Side-chain changes in an antibody Fv against a bacterial sulfurtransferase

The target is a bacterial sulfurtransferase: MHTHPAVDKEGYLRELADWNEEVAEYLAQQENIKLNASHWEVINLLRNFYRRHQASPATRALINLVKRELGTKKGRSVYLMKLFRGSPAKTANKIAGLPKPDNCI

The starting binder is an antibody Fv: VH: QVQLQESGPGLVKPSETLSLTCTVSGFSISRHNWHWVRQAPGKGLEWLGVIFSNGKTNYNTPFTSRLTISVDTSKNQFSLKLSSVTAADTAVYYCARLIFLLDTHWGQGTLVTVSS VL: EIVLTQSPDFQSVTPKEKVTITCRASQSVLFLFHWYQQKPDQSPKLLIKHATELESGIPSRFSGSGSGTDFTLTINSLEAEDAATYYCQQDFSLPFTFGQGTKLEIK

Predicted structure:
């Protein structure tokens, strides 16, 4: 596919169903991030959370989700900032092809 | 402080529509997901469906053709309608909030009997 | 859909004894797995969330273990008030599903 996925003004994917691993790599590239296994385990948690709740977790919920599923060492803001830079919840949900994080579930 | 309470007719005739309302207090119904679960007498728990904060729904497979879940934000209520009921739909019906990362809440349950 | 199978269906037990209830998922649910207690004419009461986390207000004689597909609820020293039906539940995928239940009675 030589066309880019449809995104909004902030770079969020317009249609969740368009997402795949190639789209994720493209979205990450726009954030100057090279995806590795550590990124993917967080991305997969986010996509599972969205399937179950139809909501993108904001910062506190993301930290708690990662802490419970991946352990306390990874469930820290400094770890998520290392992976997803300055706005980890926004950046991680964007790369996961999910809507901008919402304040409530 | 958050409370959920089911209300509606306790007796419904076969082939008619079962209609229940869950009143939410201590919490705005907007921006949250709301579930229905039932339990036939002497049987286990059965998840019926959810209405998400974005208005989408997901219904358990056996109920996709008969179940409607909706929200009335002005009354802070959500509801269940189950059409074409039979005796097999006799159960205690619970409304619930099921997000285990945050909080869970269950209503008291209300028995609905389907009988002539 | 993910099927949860509890064992045993029924157990008659003596107070102060250790009780073990198992639940097996038909596929991995990670730690998105929970235990409830239900007494007659009451709503289900959450005991354990995320497989191992004791809910606030639940006595420490209750514990949960396991991850993935095999989960265990343990009551370390049974009290008379623990006579109830116990359910496992997963929220890894929709539809959410429950185990068939385990009824505990006191001898």
């Amino acid at each position: 596919m030589h066309t880019h996925p449809a995104v909004d003004k902030e770079g969020y994917l317009r249609e969740l169903a368009d997402w795949n691993e190639e789209v994720a790599e493209y979205l990450a590239q726009q954030e100057n991030i090279k995806l590795n296994a550590s990124h993917w385990e967080v991305i997969n948690l986010l996509r599972n959370f969205y399937r179950r709740h139809q909501a993108s977790p904001a910062t506190r919920a993301l930290i708690n989700l990662v802490k419970r599923e991946l352990g306390t060492k990874k469930g820290r803001s400094v770890y998520l900032m290392k992976l997803f830079r300055g706005s980890p919840a926004k950046t991680a949900n964007k790369i996961a092809g999910l809507p901008k994080p919402d304040n409530c579930i | 402080q958050v409370q959920l309470q089911e209300s509606g007719p306790g007796l419904v005739k076969p082939s008619e529509t079962l209609s229940l309302t869950c009143t939410v207090s201590g919490f705005s119904i907007s921006r949250h997901n709301w579930h229905w679960v039932r339990q036939a007498p002497g049987k286990g728990l059965e998840w019926l469906g959810v209405i998400f904060s974005n208005g989408k729904t997901n219904y358990n497979t056996p109920f996709t053709s008969r179940l409607t879940i909706s929200v009335d934000t002005s009354k802070n209520q959500f509801s269940l309608k189950l059409s074409s009921v039979t005796a097999a739909d006799t159960a205690v019906y619970y409304c619930a909030r099921l997000i285990f990362l945050l909080d869970t809440h269950w209503g008291q349950g209300t028995l609905v009997t389907v009988s002539s | 859909e993910i099927v949860l199978t509890q064992s045993p269906d029924f157990q008659s037990v003596t107070p102060k004894e250790k009780v073990t209830i198992t639940c097996r998922a038909s596929q991995s649910v990670l730690f998105l797995f929970h235990w409830y207690q239900q007494k007659p004419d009451q709503s289900p009461k959450l005991l354990i969330k995320h497989a191992t986390e004791l809910e606030s207000g639940i006595p420490s004689r209750f514990s949960g273990s396991g991850s993935g597909t095999d989960f265990t609820l343990t009551i370390n020293s049974l009290e008379a008030e623990d006579a109830a039906t116990y359910y496992c539940q997963q929220d890894f995928s929709l539809p959410f599903t429950f185990g068939q239940g385990t009824k505990l009675e006191i001898k």

The site is mostly helical. One stretch of the target presents Asn48, Phe49, Arg52 and His53, then runs into a loop at Gln54 and Ala55. Another presents Ala61, Leu65, Arg68 and Glu69, with the loop residue Ile105 nearby. Binder residues are marked HC for the heavy chain or LC for the light chain, and unmarked residues are the target's. Numbering is sequential along each chain. All structures and binding outcomes here are computational estimates, and none has been measured. Each trial starts from the baseline, the best design so far, and is compared with it.

1. The HC L102D variant is set against the starting design, and its predicted binding is far superior. The leucine, in CDR-H3, lies against Ile105, whereas the aspartate forms a salt bridge with Arg68. Around it, HC Phe100 settles onto Phe49 and His53, and LC His50 gains a hydrogen bond to Arg68, while HC Ile99 and HC Leu101 give up some packing. The charge pair and these adjustments probably outweigh the lost contacts. This variant becomes the baseline.

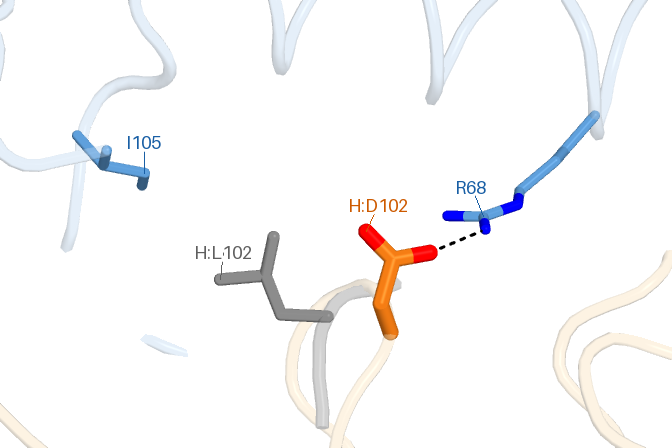
HC L102D beside Arg68 and Ile105, with the old side chain in gray, the new one in orange and target residues in blue. Dashes in these pictures mark polar contacts in a single prediction; the discussion ignores those that don't recur across predictions.

2. In this binder, HC F100S is predicted to reduce binding sharply. The CDR-H3 phenylalanine covers Phe49 and His53, and with serine the complex cannot be modelled reliably. A small polar side chain presumably cannot replace a ring on this aromatic patch, so HC Phe100 stays.

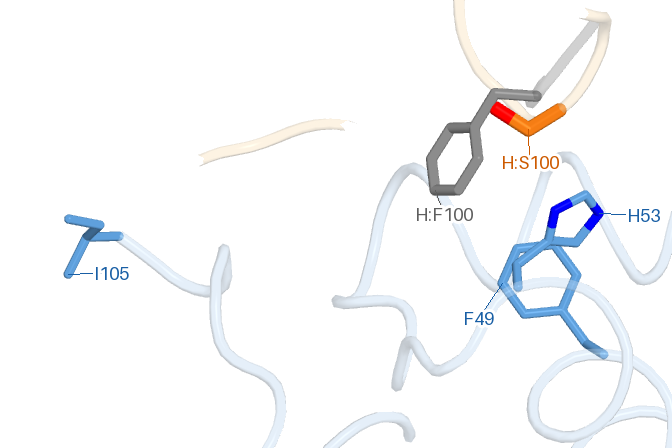
HC F100S, shown with target Phe49, His53 and Ile105.

3. Per the model, LC L32V probably leaves affinity about where it was. The CDR-L1 leucine touches Arg52 and Glu69, while the shorter valine reaches only Arg52. LC Phe96 picks up contact with Arg52 as LC Asp91 loses its backbone hydrogen bond to it. The gains and losses may roughly cancel, and the baseline keeps leucine.

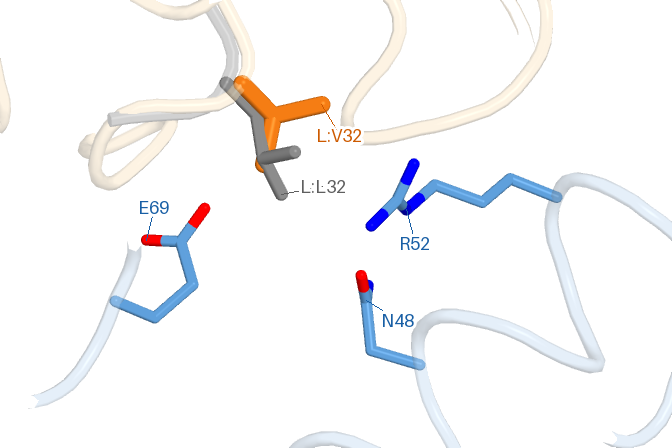
LC L32V among target Asn48, Arg52 and Glu69.

4. The binder with HC R31K and LC F31S is expected to bind more avidly than the baseline. In CDR-H1, the arginine's contact with Cys104 goes, and the lysine finds no lasting partner. In CDR-L1, serine keeps the backbone hydrogen bond to Glu69 and trades the ring's packing for a further hydrogen bond. LC Leu30 also comes against Glu69, though HC Leu101 loses a backbone hydrogen bond to Arg68. A hydroxyl plausibly suits a carboxylate better than a ring does, but neither change is tested alone. Both are carried forward.

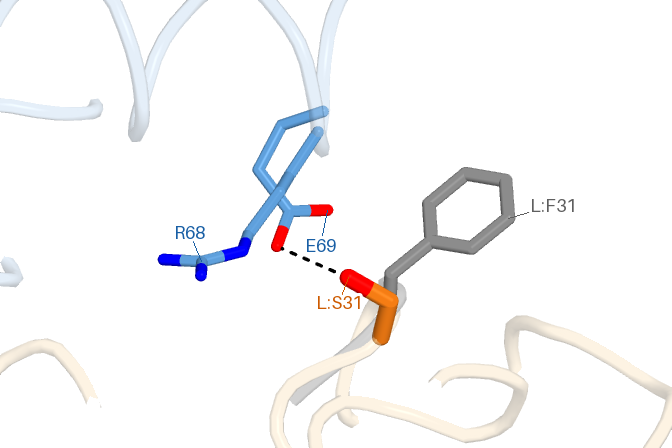
LC F31S next to target Arg68 and Glu69.

5. HC F52H, applied to this baseline, yields a looser binder in the prediction. The CDR-H2 phenylalanine spans Arg52, His53 and Gln54. Histidine holds the last two but lets go of Arg52, and a new contact between HC Lys56 and Gln54 apparently does not compensate. The larger, less polar ring seems the better fit and is retained.

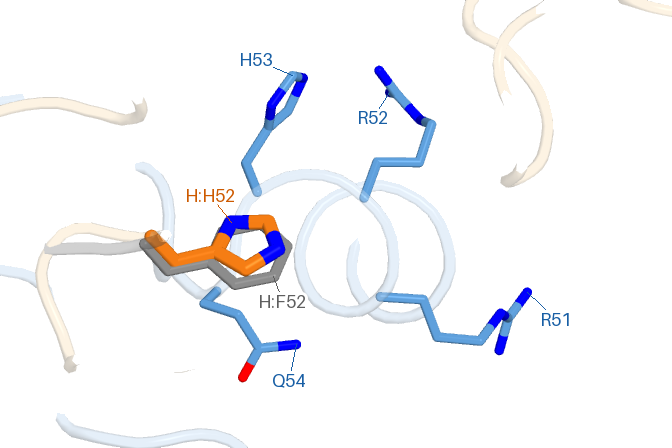
HC F52H against the target stretch from Arg51 to Gln54.

6. Introduced into CDR-H3, HC I99Y is a predicted setback for binding. The isoleucine only grazes His53, and the tyrosine makes no consistent contact with the target, but HC Leu101 now comes away from Phe49. The cost may therefore be indirect, with the bulky ring disturbing how the loop sits. The change is dropped.

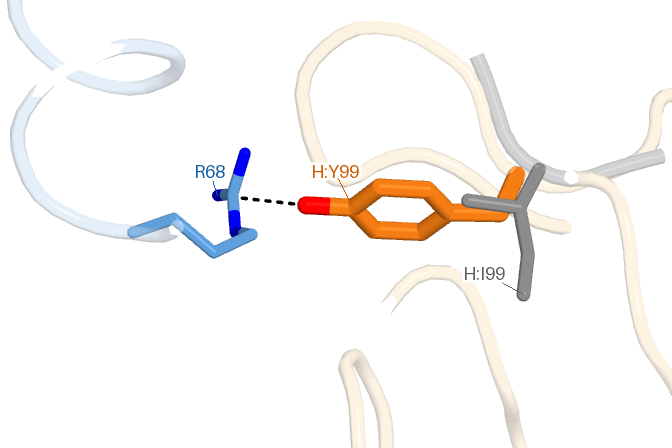
HC I99Y, with target Arg68 in view.

7. Set against the baseline, the variant with LC E53T and LC F92L is computed to be inferior. Threonine in CDR-L2 gives up the glutamate's salt bridge with Arg68. Leucine in CDR-L3 preserves the backbone hydrogen bond to Asn48 but lacks the ring's packing against it. Either loss could account for the result, and neither change is kept.

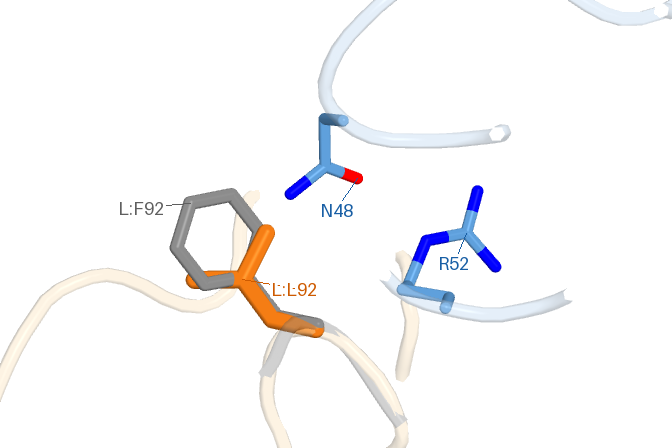
LC F92L near target Asn48 and Arg52.

8. Together, HC K56E and HC D102E greatly reduce modelled binding. The CDR-H2 lysine brushes Gln54, whereas its replacement brushes Asn36 in a shifted pose. HC Glu102 has the aspartate's charge but makes no salt bridge with Arg68. HC Asn54 also leaves Gln54, and HC Leu101 leaves Phe49. The longer acid may fit poorly, or the charge reversal may displace the binder, and this pair cannot tell us which. The baseline stands.

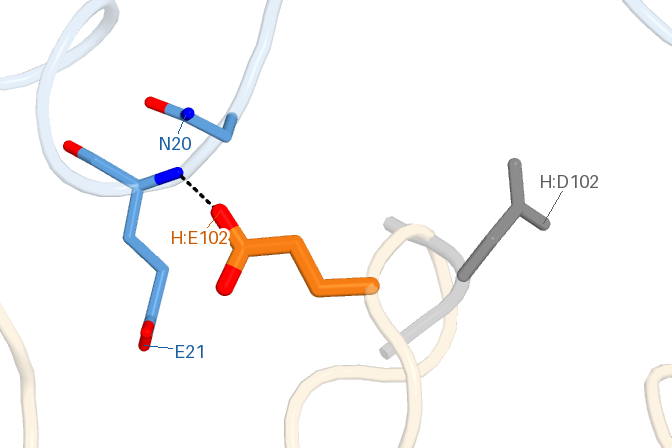
HC D102E with target Asn20 and Glu21, the old binder superposed on the new pose.

9. According to the model, LC H50L probably lowers affinity a great deal. The CDR-L2 histidine both rests against Arg68 and hydrogen-bonds to it, and the leucine variant has no dependable placement on the target. Leucine cannot make that bond, and it would put a greasy group beside an arginine engaged with two binder acids. Histidine stays.

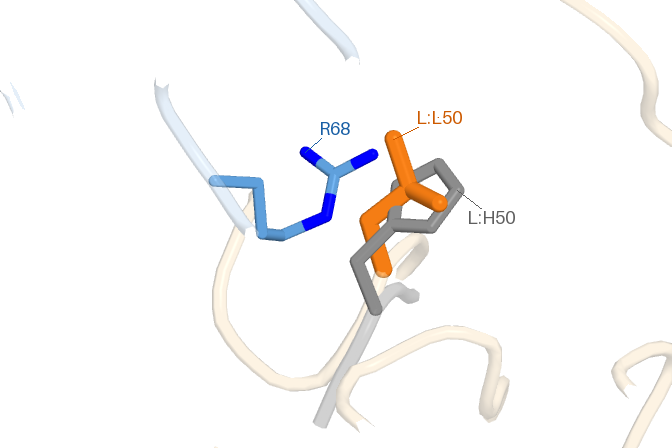
LC H50L alongside target Arg68.

10. With LC L30F, the binder is expected to hold the target less avidly than the baseline does. The CDR-L1 leucine sits against Glu69, which the phenylalanine hardly meets. The rigid ring may be unable to tuck in as the branched side chain does, so its extra size buys nothing. It is not carried forward.

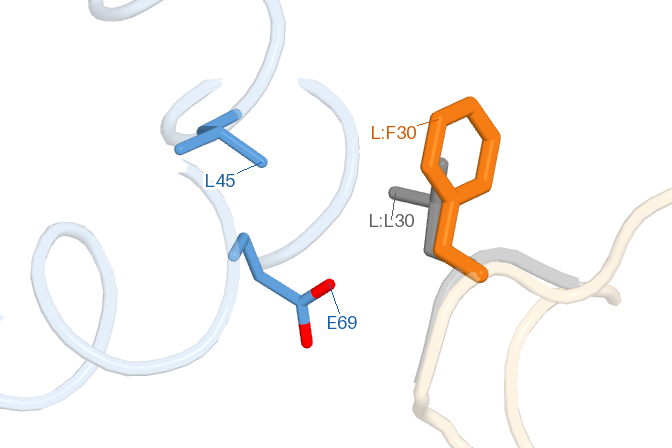
LC L30F with target Leu45 and Glu69.

11. Applying LC F92N yields a binder predicted to be looser. The backbone hydrogen bond to Asn48 survives, and the asparagine adds a hydrogen bond of its own, but the ring's packing on Asn48 is gone. An amide must give up bonds to water to make that new bond, so the gain is probably worth less than the lost cover. LC Phe92 remains.

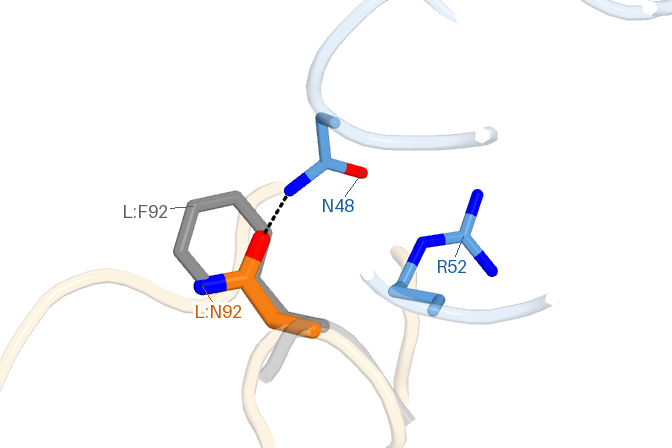
LC F92N beside target Asn48 and Arg52.

12. Introduced together, HC N54E and LC D91R are a severe setback for computed binding. In the baseline, HC Asn54 of CDR-H2 lies against Gln54 and hydrogen-bonds to it, while LC Asp91 of CDR-L3 makes a backbone hydrogen bond to Arg52. The variant gives no trustworthy structure from which to read new contacts. Repulsion between the new arginine and Arg52 is plausible, although the glutamate may contribute too. Both changes are discarded.

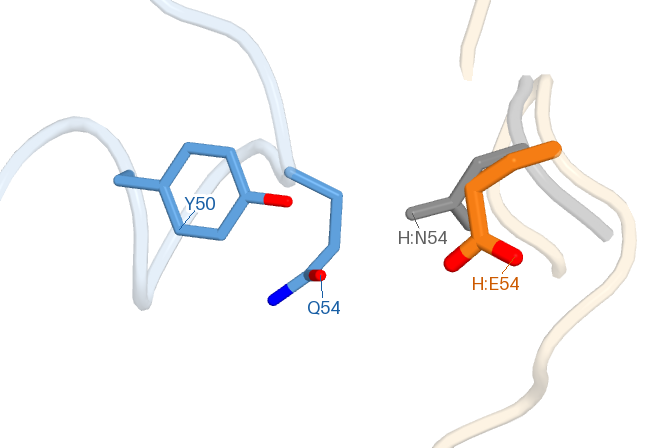
HC N54E near target Tyr50 and Gln54, with the variant superposed on the earlier design's pose.

13. When HC N54L is compared with the baseline, its predicted binding is inferior. Leucine is close to asparagine in size, yet it loses both the hydrogen bond and the packing with Gln54 and finds no other stable contact. This suggests that polar pairing holds the side chain against the target here. The asparagine is kept.

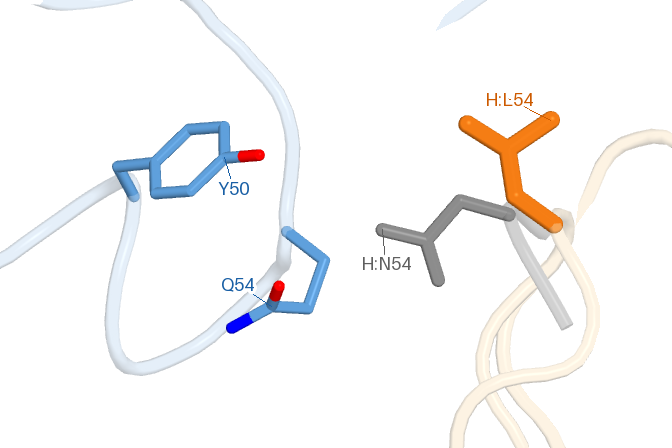
HC N54L, shown with target Tyr50 and Gln54.

14. In this binder, LC M32 replaces leucine through the change L32M, which boosts predicted binding. In the current baseline the leucine touches only Arg52, whereas methionine reaches Asn48, Arg52 and Glu69, and LC Asp91 gains a salt bridge with Arg52. A longer, flexible side chain seems able to fill the space between the two helical stretches. This variant becomes the baseline.

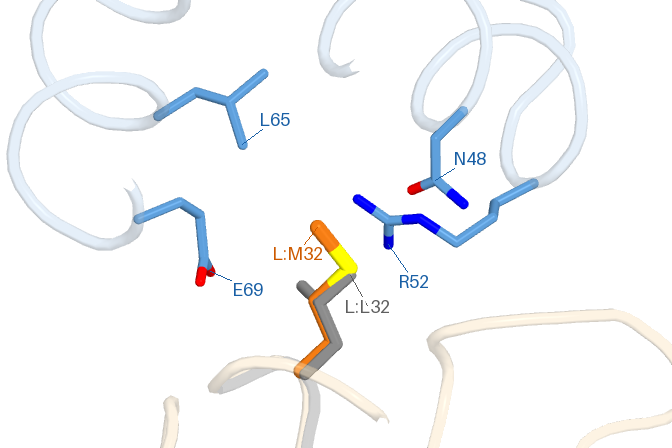
LC L32M among target Asn48, Arg52, Leu65 and Glu69.

15. Per the model, HC F52N with LC F92L probably lowers affinity steeply. The pair removes the ring lying across Arg52, His53 and Gln54 as well as the ring on Asn48, and no convincing bound arrangement emerges. Other replacements at each position fare worse on their own in trials 5 and 11, so both losses may matter. Both phenylalanines stay.

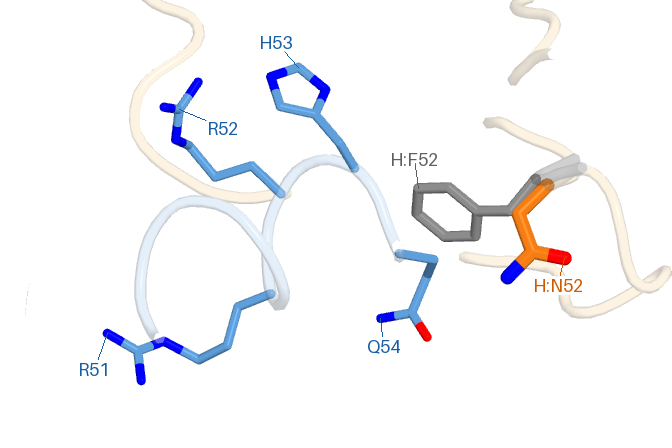
HC F52N by target Arg51 to Gln54, with the variant overlaid on the earlier design's pose.

16. The binder with HC F100S and LC M32F is expected to bind far less avidly than the baseline. HC Phe100 covers Phe49, His53 and Ala55, while serine merely skims His53. LC Phe32 keeps Arg52 and Glu69 and exchanges Asn48 for Leu65. Meanwhile LC Leu30 loses Glu69, and LC Asp91 loses both its salt bridge and its backbone hydrogen bond to Arg52. Trial 2 suggests that the serine could explain much of the drop, leaving the new ring's share uncertain. Neither change is adopted.

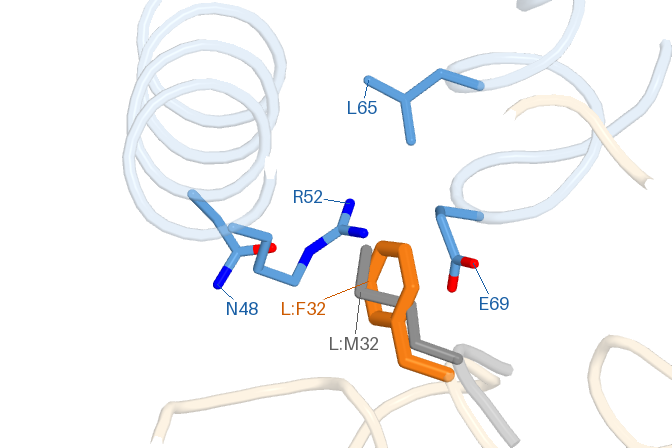
LC M32F surrounded by target Asn48, Arg52, Leu65 and Glu69.

The best design overall is that of trial 14, which carries HC R31K, HC L102D, LC F31S and LC L32M and is predicted to bind far better than the start. Its sequence is: VH: QVQLQESGPGLVKPSETLSLTCTVSGFSISKHNWHWVRQAPGKGLEWLGVIFSNGKTNYNTPFTSRLTISVDTSKNQFSLKLSSVTAADTAVYYCARLIFLDDTHWGQGTLVTVSS VL: EIVLTQSPDFQSVTPKEKVTITCRASQSVLSMFHWYQQKPDQSPKLLIKHATELESGIPSRFSGSGSGTDFTLTINSLEAEDAATYYCQQDFSLPFTFGQGTKLEIK

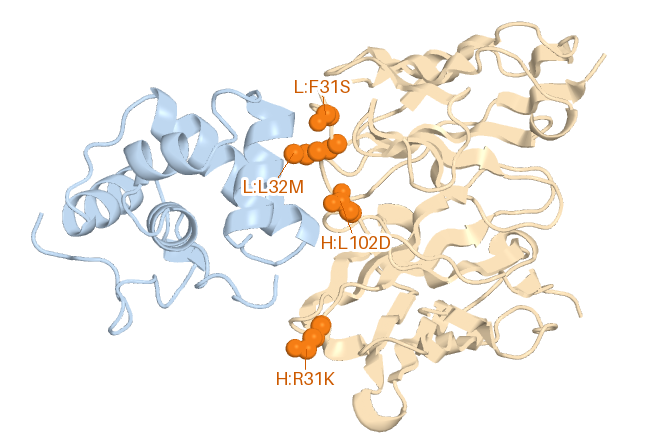
The whole final complex, with the target in pale blue, the binder in pale orange and side chains that differ from the start as orange spheres.

Against this target, the predictions favor polar partners for the charged residues of the site. Arg68 takes a short acid at HC 102, the clearest gain from a single change, supported by LC His50 and LC Glu53. Arg52 pairs with LC Asp91. Glu69 takes a hydrogen bond from LC Ser31, a residue tested only alongside another change, with LC Leu30 resting against it. On the target's loop, Gln54 is best served by the amide of HC Asn54.

The favored packing comes from phenylalanines: HC Phe100 on Phe49, His53 and Ala55, HC Phe52 across Arg52 to Gln54, and LC Phe92 on Asn48. HC Leu101 adds nonpolar contact with Phe49, Ala61 and Ile105, and a flexible methionine at LC 32 links the two helical stretches. The predictions argue against swapping those rings for smaller or more polar groups, even when a hydrogen bond is gained, and against leucine in place of LC His50 or HC Asn54. They also disfavor aromatic bulk at HC 99 or LC 30 and, less certainly because the changes come in pairs, charge reversals at HC 56 and LC 91.